Designing a nanobody against an iron-sulfur cluster assembly protein

An isoleucine on a loop, next to two acidic residues, is the landmark of this site on a gammaproteobacterial iron-sulfur cluster assembly protein. Every structure and binding outcome here is computed, not measured.

Target sequence: MQRFADLAPAAVPQIWSLLSQIPDPEIPVLTITDLGMVRSVTPQGEGWAIGFTPTYSGCPATDHLMGAIRDTLTAHGYAPVQITIQLDPAWTT

Starting nanobody: EVQLVESGGGLVQPGGSLRLSCAASGVSFRTLVMGWFRQAPGKGREFVATHVDNPYVYRTNYADSVKGRFTISRDNAGNSVYLQMNSLRAEDTAVYYCLFVIRFPSRGGEIGYYWGQGTQVTVSS

Co-folded model of the target and the binder:
């Protein structure tokens, strides 16, 4: 029987693929990964941590997108999901 | 503050070509997405082309109605976007809007959407 820690790294590409299908509500031809809103996908405990950067205009779109992320990942068996607002540049190394 | 200046629109015969340009200027920013949308009279704004270039995604997409006829491109600095429109048809008549999606390092990497004021393209014999 394999442990979560052994299997979790292999799931990261699939999680990115699922997130790449979530449209931006303002410009639906673009996805949240196109817009650079997904900053990181990492295993956390027996679940997943998603780094997320919101749009400039803020709060209601942010809540909708965080819900969509959680719902999409949970529907494909990736749970529990913790979403963290990440405002620092993650691309500097 | 980011400002967009579109140019290149005009009147052209069916089968002709036009090249649209859109330049972004302002204080320090990083461009994640460039695109072109259009709006014909009495219709909503329609997707034409997008170019995505961020650390995780490099992707170019076209509306089915323009594939093979239109080409999106950009300068190396990511401050200008272009739309080469070939084999133009009457159905391409619209106001064309450029889009920049920009990240601001000074605001923790928050993302903003910026639209041009529009340039008219008219395809008529």
């Amino acid at each position: 029987m394999q442990r979560f820690a052994d299997l979790a790294p292999a799931a990261v590409p699939q999680i990115w693929s699922l997130l790449s299908q979530i449209p931006d509500p303002e410009i639906p031809v673009l996805t949240i990964t196109d817009l650079g809103m997904v900053r990181s996908v990492t295993p956390q405990g027996e679940g997943w941590a998603i780094g997320f950067t919101p749009t400039y205009s803020g709060c209601p779109a942010t809540d909708h997108l965080m819900g969509a992320i959680r719902d999409t990942l949970t529907a494909h068996g990736y749970a529990p999901v913790q979403i963290t607002i990440q405002l620092d540049p993650a691309w500097t190394t | 503050e980011v400002q967009l200046v579109e140019s290149g629109g005009g009147l052209v015969q069916p089968g002709g070509s036009l090249r649209l340009s859109c330049a972004a200027s302002g204080v320090s920013f990083r461009t994640l997405v460039m695109g072109w949308f259009r709006q014909a009279p009495g219709k909503g704004r329609e997707f034409v082309a997008t170019h995505v270039d961020n650390p995780y995604v490099y992707r170019t997409n076209y509306a089915d109605s323009v594939k093979g006829r239109f080409t999106i491109s950009r300068d190396n600095a990511g401050n200008s976007v272009y739309l080469q429109m070939n084999s133009l048809r009457a159905e391409d008549t619209a106001v064309y809007y450029c889009l920049f999606v920009i990240r601001f390092p000074s605001r923790g990497g928050e993302i903003g959407y910026y639209w041009g004021q529009g340039t008219q393209v008219t395809v008529s014999s």

Numbering is sequential along each chain, with no antibody scheme. The binder's Phe37, Leu99, Tyr113 and Trp115 initially gather around that isoleucine, target Ile27, while CDR2 lies against target Thr33 and Asp34. Each variant edits the template, meaning the best binder so far.

Problem: T50N changes CDR2's Thr50, which rests on target Leu30. R103K changes CDR3's Arg103, which hydrogen-bonds to the target's Gly36 backbone and lies against its Arg39. How does the pair fare?

Solution: Computed binding goes down sharply, and the template stays. Asn50 only grazes target Val29 and Leu30, while Lys103 trades the Gly36 bond for a salt bridge to target Asp88. A polar amide may suit the hydrophobic patch poorly, but this variant cannot separate the edits.

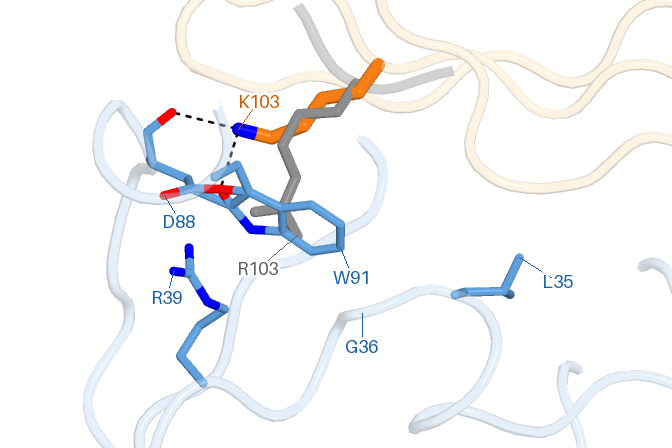
R103K near target Gly36, Arg39 and Asp88, with the old side chain gray, the new one orange and target residues blue. Each close-up shows one of several predicted models, with close polar atoms joined by dashes; only those that persist from model to model count as bonds in the text.

Problem: In CDR3, Glu110 touches target Tyr56, and Tyr113 hydrogen-bonds to target Asp24 while contacting Glu26, Ile27, Leu35 and Thr55. What do E110L and Y113K do?

Solution: Computed binding goes up, and both edits enter the template. Lys113 forms salt bridges with target Asp24 and Glu26, and Leu110 lies against target Pro54, Tyr56 and Leu87. Either charge pairing or added hydrophobic contact could explain the gain.

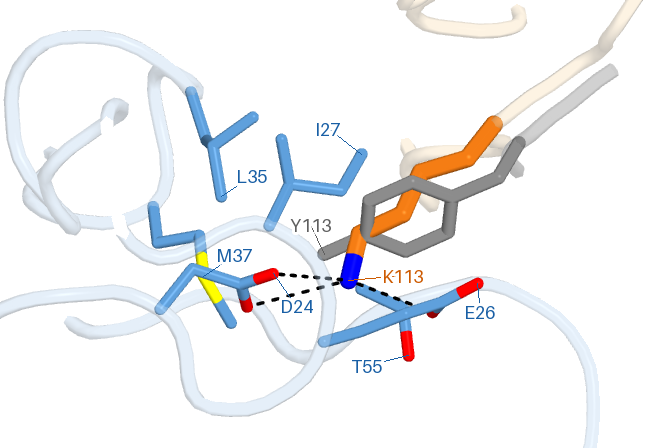
Y113K beside target Asp24, Glu26 and Ile27.

Problem: CDR1's Leu32 skims target Asp34, Leu35 and Gly36, and CDR2's Arg59 makes a salt bridge with that aspartate. What follows from L32I and R59Q?

Solution: The pair is predicted to be neutral and is not kept. Ile32 settles against target Leu35, while Gln59 hardly reaches Asp34. The salt bridge may be dispensable, or the new packing may offset its loss.

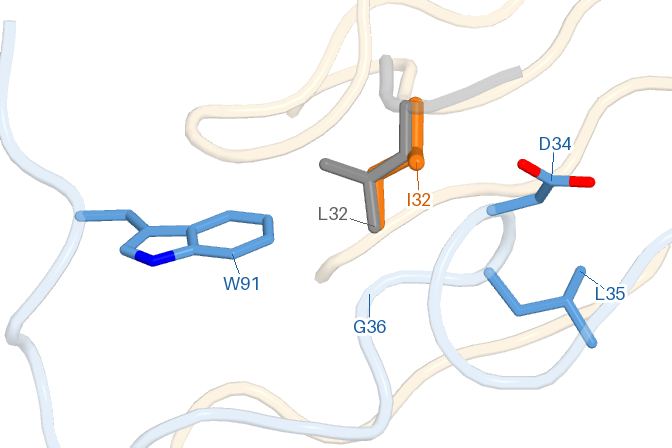
L32I with target Asp34, Leu35 and Gly36.

Problem: L110E restores glutamate in place of the leucine touching target Pro54, Tyr56 and Leu87. What is the effect?

Solution: Computed binding holds steady, and the template retains leucine. Glu110 contacts only target Tyr56, so the extra packing seems to matter little. This points to Y113K as the source of the earlier gain.

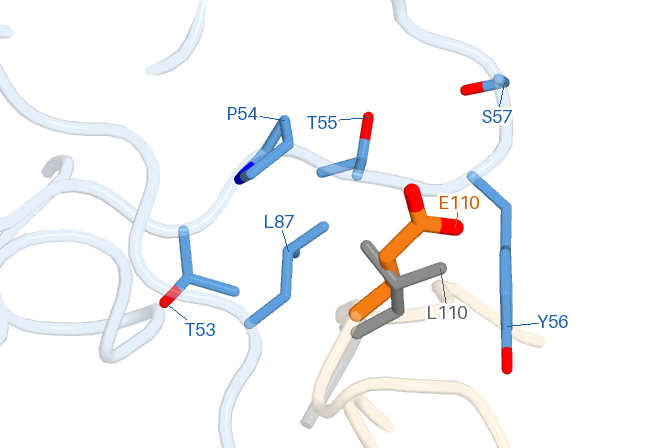
L110E near target Pro54, Tyr56 and Leu87.

Problem: V33F alters a CDR1 valine that touches target Leu30 and Leu35, and V52H a CDR2 valine against target Asp34. How does this variant compare?

Solution: It is predicted to be strongly deleterious and is dropped. Phe33 keeps target Leu30 but loses Leu35, and His52 still meets Asp34. Nearby, binder Thr50 and Val57 lose their packing, and Asn54 loses its bond to the target's Asp34 backbone. One or both rings probably crowd a close-fitting surface.

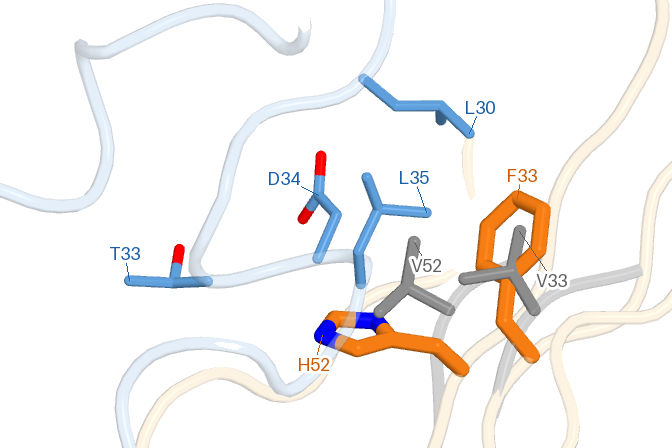
V33F and V52H with target Leu30, Thr33, Asp34 and Leu35.

Problem: In CDR2, Pro55 touches target Trp91, while the binder's own Tyr56 meets target Trp16 and Trp91 and hydrogen-bonds to the Arg39 backbone. What comes of P55N with Y56A?

Solution: Computed binding is essentially unchanged, so the template stands. Asn55 only brushes Trp91, and Ala56 has no lasting contact. This edge of the interface appears to contribute little.

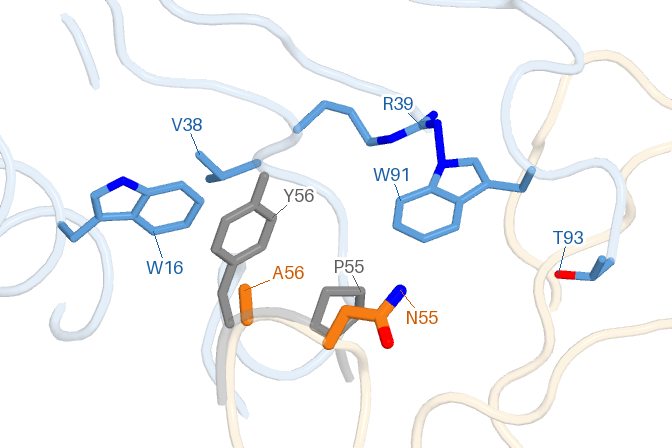
P55N and Y56A near target Trp16, Arg39 and Trp91.

Problem: In the current template, Arg103 touches target Trp91 and sits near the like-charged Arg39, while CDR3's Gly108 grazes target Leu87 and Asp88. What happens with R103K and G108A?

Solution: The edits are predicted to be neutral, and neither is adopted. Lys103 pairs with target Asp88 but remains near Arg39. Ala108 contacts Leu87 and forms a backbone hydrogen bond with Asp88. Since lysine is tolerated here, T50N becomes the likelier cause of the first variant's loss.

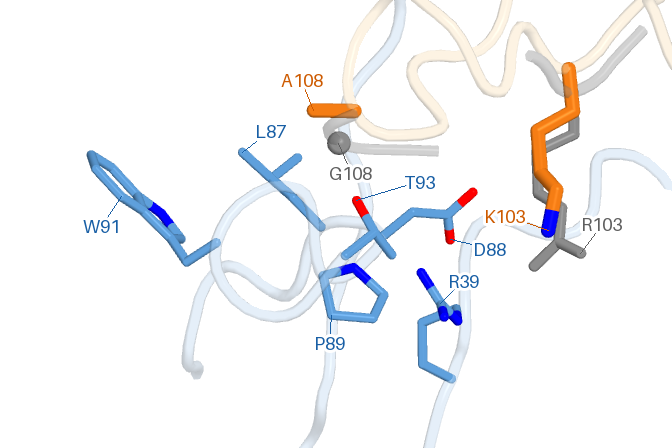
R103K and G108A with target Arg39, Leu87, Asp88 and Trp91.

Problem: Arg30 in CDR1 makes only glancing contact with target Thr93. What does R30P do?

Solution: Computed binding stays level, and arginine remains. Pro30 has no persistent target contact, which suggests a peripheral position.

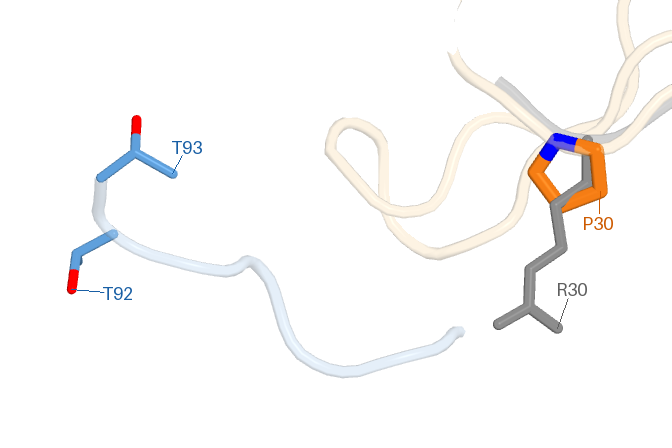
R30P near target Thr92 and Thr93.

Problem: In CDR3, Leu99 rests on target Ile27, and Gly109 shares a backbone hydrogen bond with target Leu87. How do L99R and G109V fare?

Solution: Computed binding goes down steeply, and both are discarded. Arg99 still touches Ile27 and gains a salt bridge to target Glu26, but framework residues Phe37 and Trp115 lose contact with target Val29 and Ile27, respectively. Val109 touches Leu87 without the backbone bond. A charge may disrupt the hydrophobic cluster, valine may distort the loop, or both.

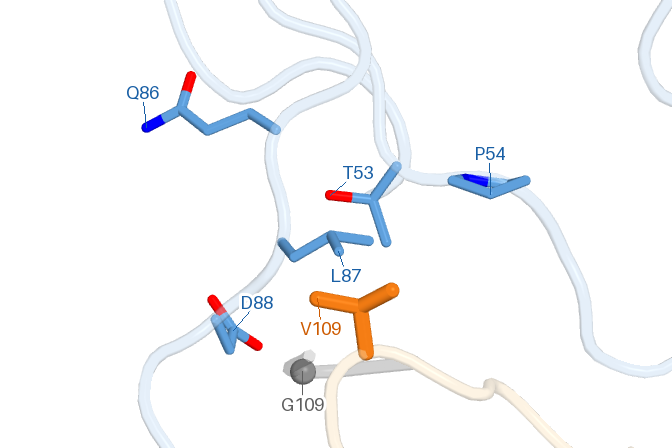
G109V with target Pro54, Leu87 and Asp88.

Problem: Y56A removes the binder tyrosine that meets target Trp16, Trp91 and the Arg39 backbone, and L99M replaces the leucine on target Ile27. What results?

Solution: This combination is predicted to be neutral, leaving the template as it is. Ala56 touches only Trp16, and Met99 maintains the Ile27 contact. Methionine plausibly serves because it is uncharged, hydrophobic and close to leucine in size.

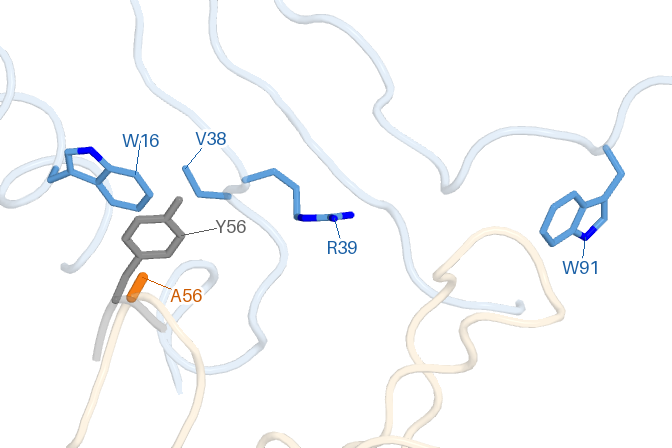
Y56A beside target Trp16, Arg39 and Trp91.

Problem: G108K puts lysine at the glycine that lightly contacts target Leu87 and Asp88. What is the outcome?

Solution: There is no real change in computed binding, and glycine stays. Like alanine before it, Lys108 lies against Leu87 and bonds backbone to backbone with Asp88. There seems to be room for a side chain, but little reward.

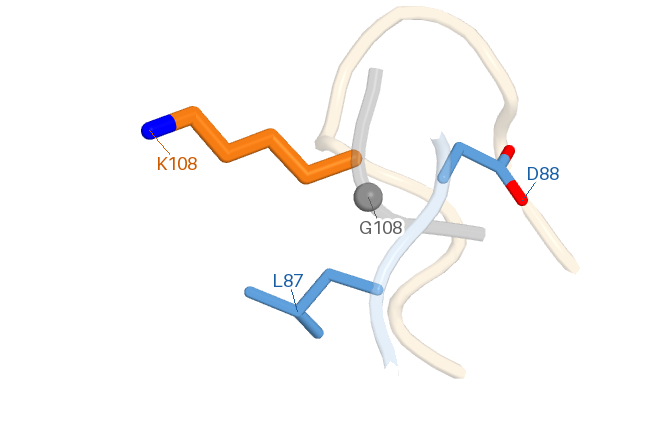
G108K with target Leu87 and Asp88.

Problem: R30E reverses the charge of the arginine that skims target Thr93. Does it matter?

Solution: The edit is predicted to be neutral and is set aside. Glu30 merely brushes target Trp91, again suggesting that the interface depends little on this position.

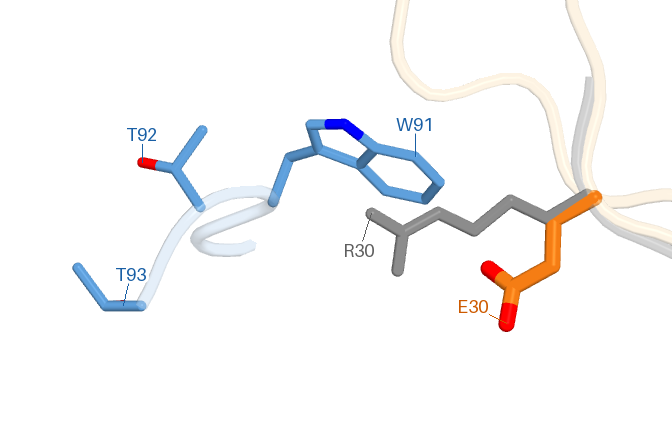
R30E near target Trp91, Thr92 and Thr93.

Problem: Phe104 in CDR3 has no stable contact with the target. What does F104L do?

Solution: Computed binding goes up, and this variant becomes the template. Leu104 has no stable contact in this model either. Elsewhere, binder Tyr56 gains packing against target Arg39, and binder Lys113 loses it against Ile27. The same shifts accompany the neutral R30P, so the contacts do not explain the gain.

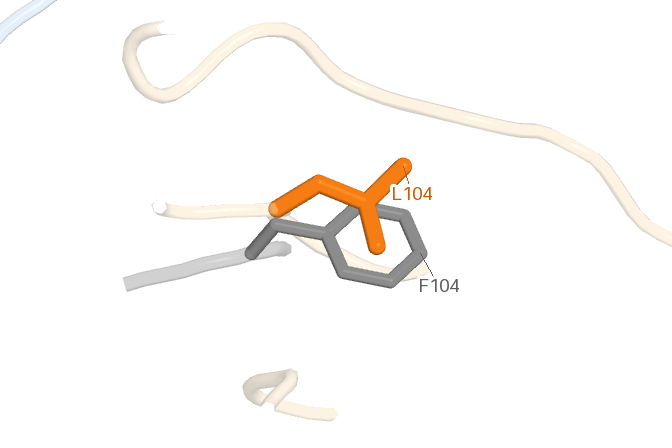
F104L, with no target residue close enough to draw.

Problem: In the new template, neither CDR2's Pro55 nor CDR3's Ile102 consistently touches the target. What follows from P55E and I102V?

Solution: Together they are predicted to be beneficial, and both are carried forward. Neither new residue makes steady contact, but binder Arg103 regains its bond to the target's Gly36 backbone and its packing against Arg39. Binder Ile111 shifts from target Met37 to Pro54. An indirect adjustment of CDR3 is possible, though neither edit can be credited alone.

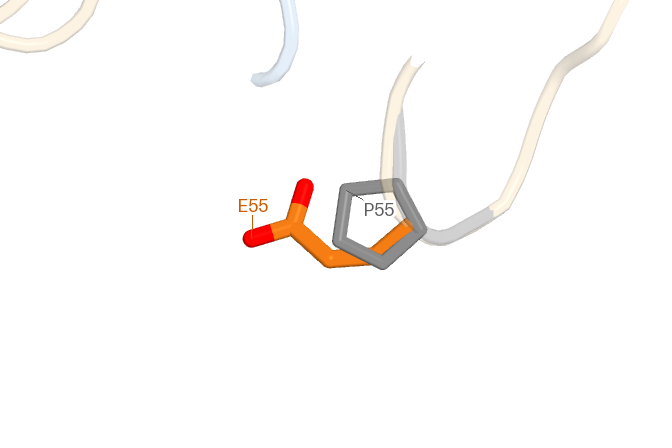
P55E, with no target residue near enough to show.

Problem: CDR3's Ile111 lies along target Thr53, Pro54 and Thr55, with backbone hydrogen bonds to target Pro54 and Tyr56. How does I111L compare?

Solution: Computed binding is about the same, so isoleucine is retained. Leu111 preserves those contacts and adds target Met37. The two similar aliphatic side chains appear interchangeable here.

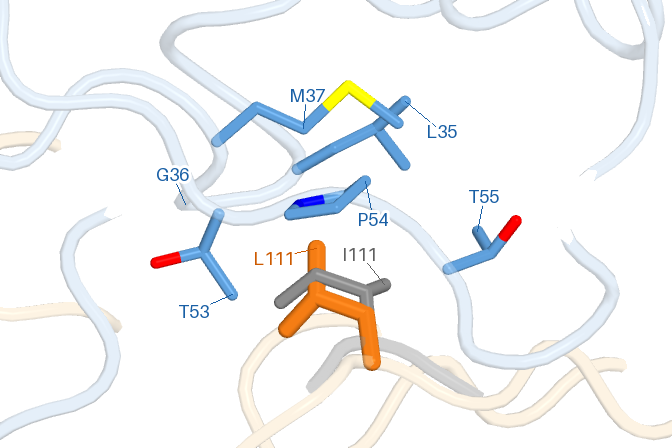
I111L with target Met37, Thr53, Pro54 and Thr55.

Problem: R107Q changes a CDR3 arginine resting on target Tyr56, and I111Y changes the isoleucine that lies along target Thr53 to Thr55 and bonds to the Pro54 and Tyr56 backbone. What is the effect?

Solution: The pair is predicted to be highly deleterious and is rejected. Gln107 still touches target Tyr56. Tyr111 reaches target Leu35 and Met37 but loses Thr53 and the backbone bond to Pro54. The larger ring probably disturbs the backbone pairing, although R107Q may contribute.

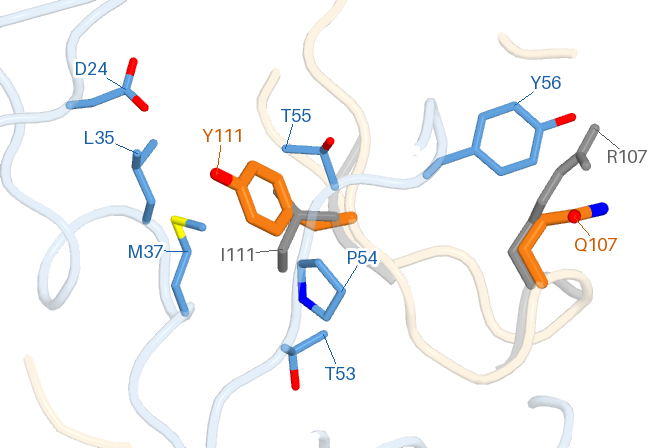
R107Q and I111Y with target Leu35, Met37, Pro54 and Tyr56.

The best design carries P55E, I102V, F104L, E110L and Y113K. Its computed binding is far above that of the starting nanobody, and its interface is predicted with confidence.

Final sequence: EVQLVESGGGLVQPGGSLRLSCAASGVSFRTLVMGWFRQAPGKGREFVATHVDNEYVYRTNYADSVKGRFTISRDNAGNSVYLQMNSLRAEDTAVYYCLFVVRLPSRGGLIGKYWGQGTQVTVSS

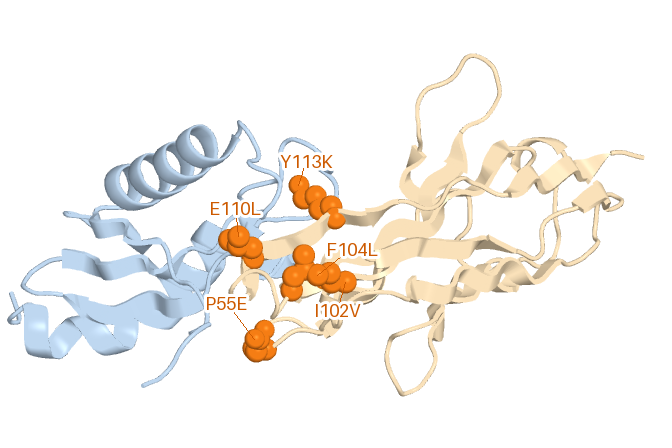
The final complex, with the target pale blue, the binder pale orange and side chains that differ from the start as orange spheres.

Against this target, the predictions favor a positive charge at binder position 113, where lysine pairs with target Asp24 and Glu26. Next to it, they favor a hydrophobic cradle for target Ile27 and Val29, built from binder Phe37, Phe47, Trp115 and leucine or methionine at 99. Compact residues at binder positions 33, 50 and 52 suit the surface around target Leu30, Asp34 and Leu35, and isoleucine or leucine at 111 lets CDR3 pair with the backbone of target Pro54 and Tyr56.

The predictions also favor binder Leu104, which touches target Tyr56 in the final model, and Glu55 together with Val102, though the reasons are uncertain. Binder positions 30, 56, 108 and 110 appear tolerant. The changes to avoid, each inferred from a paired edit, are bulky rings at 33, 52 or 111, asparagine at 50, arginine at 99 and valine in place of Gly109.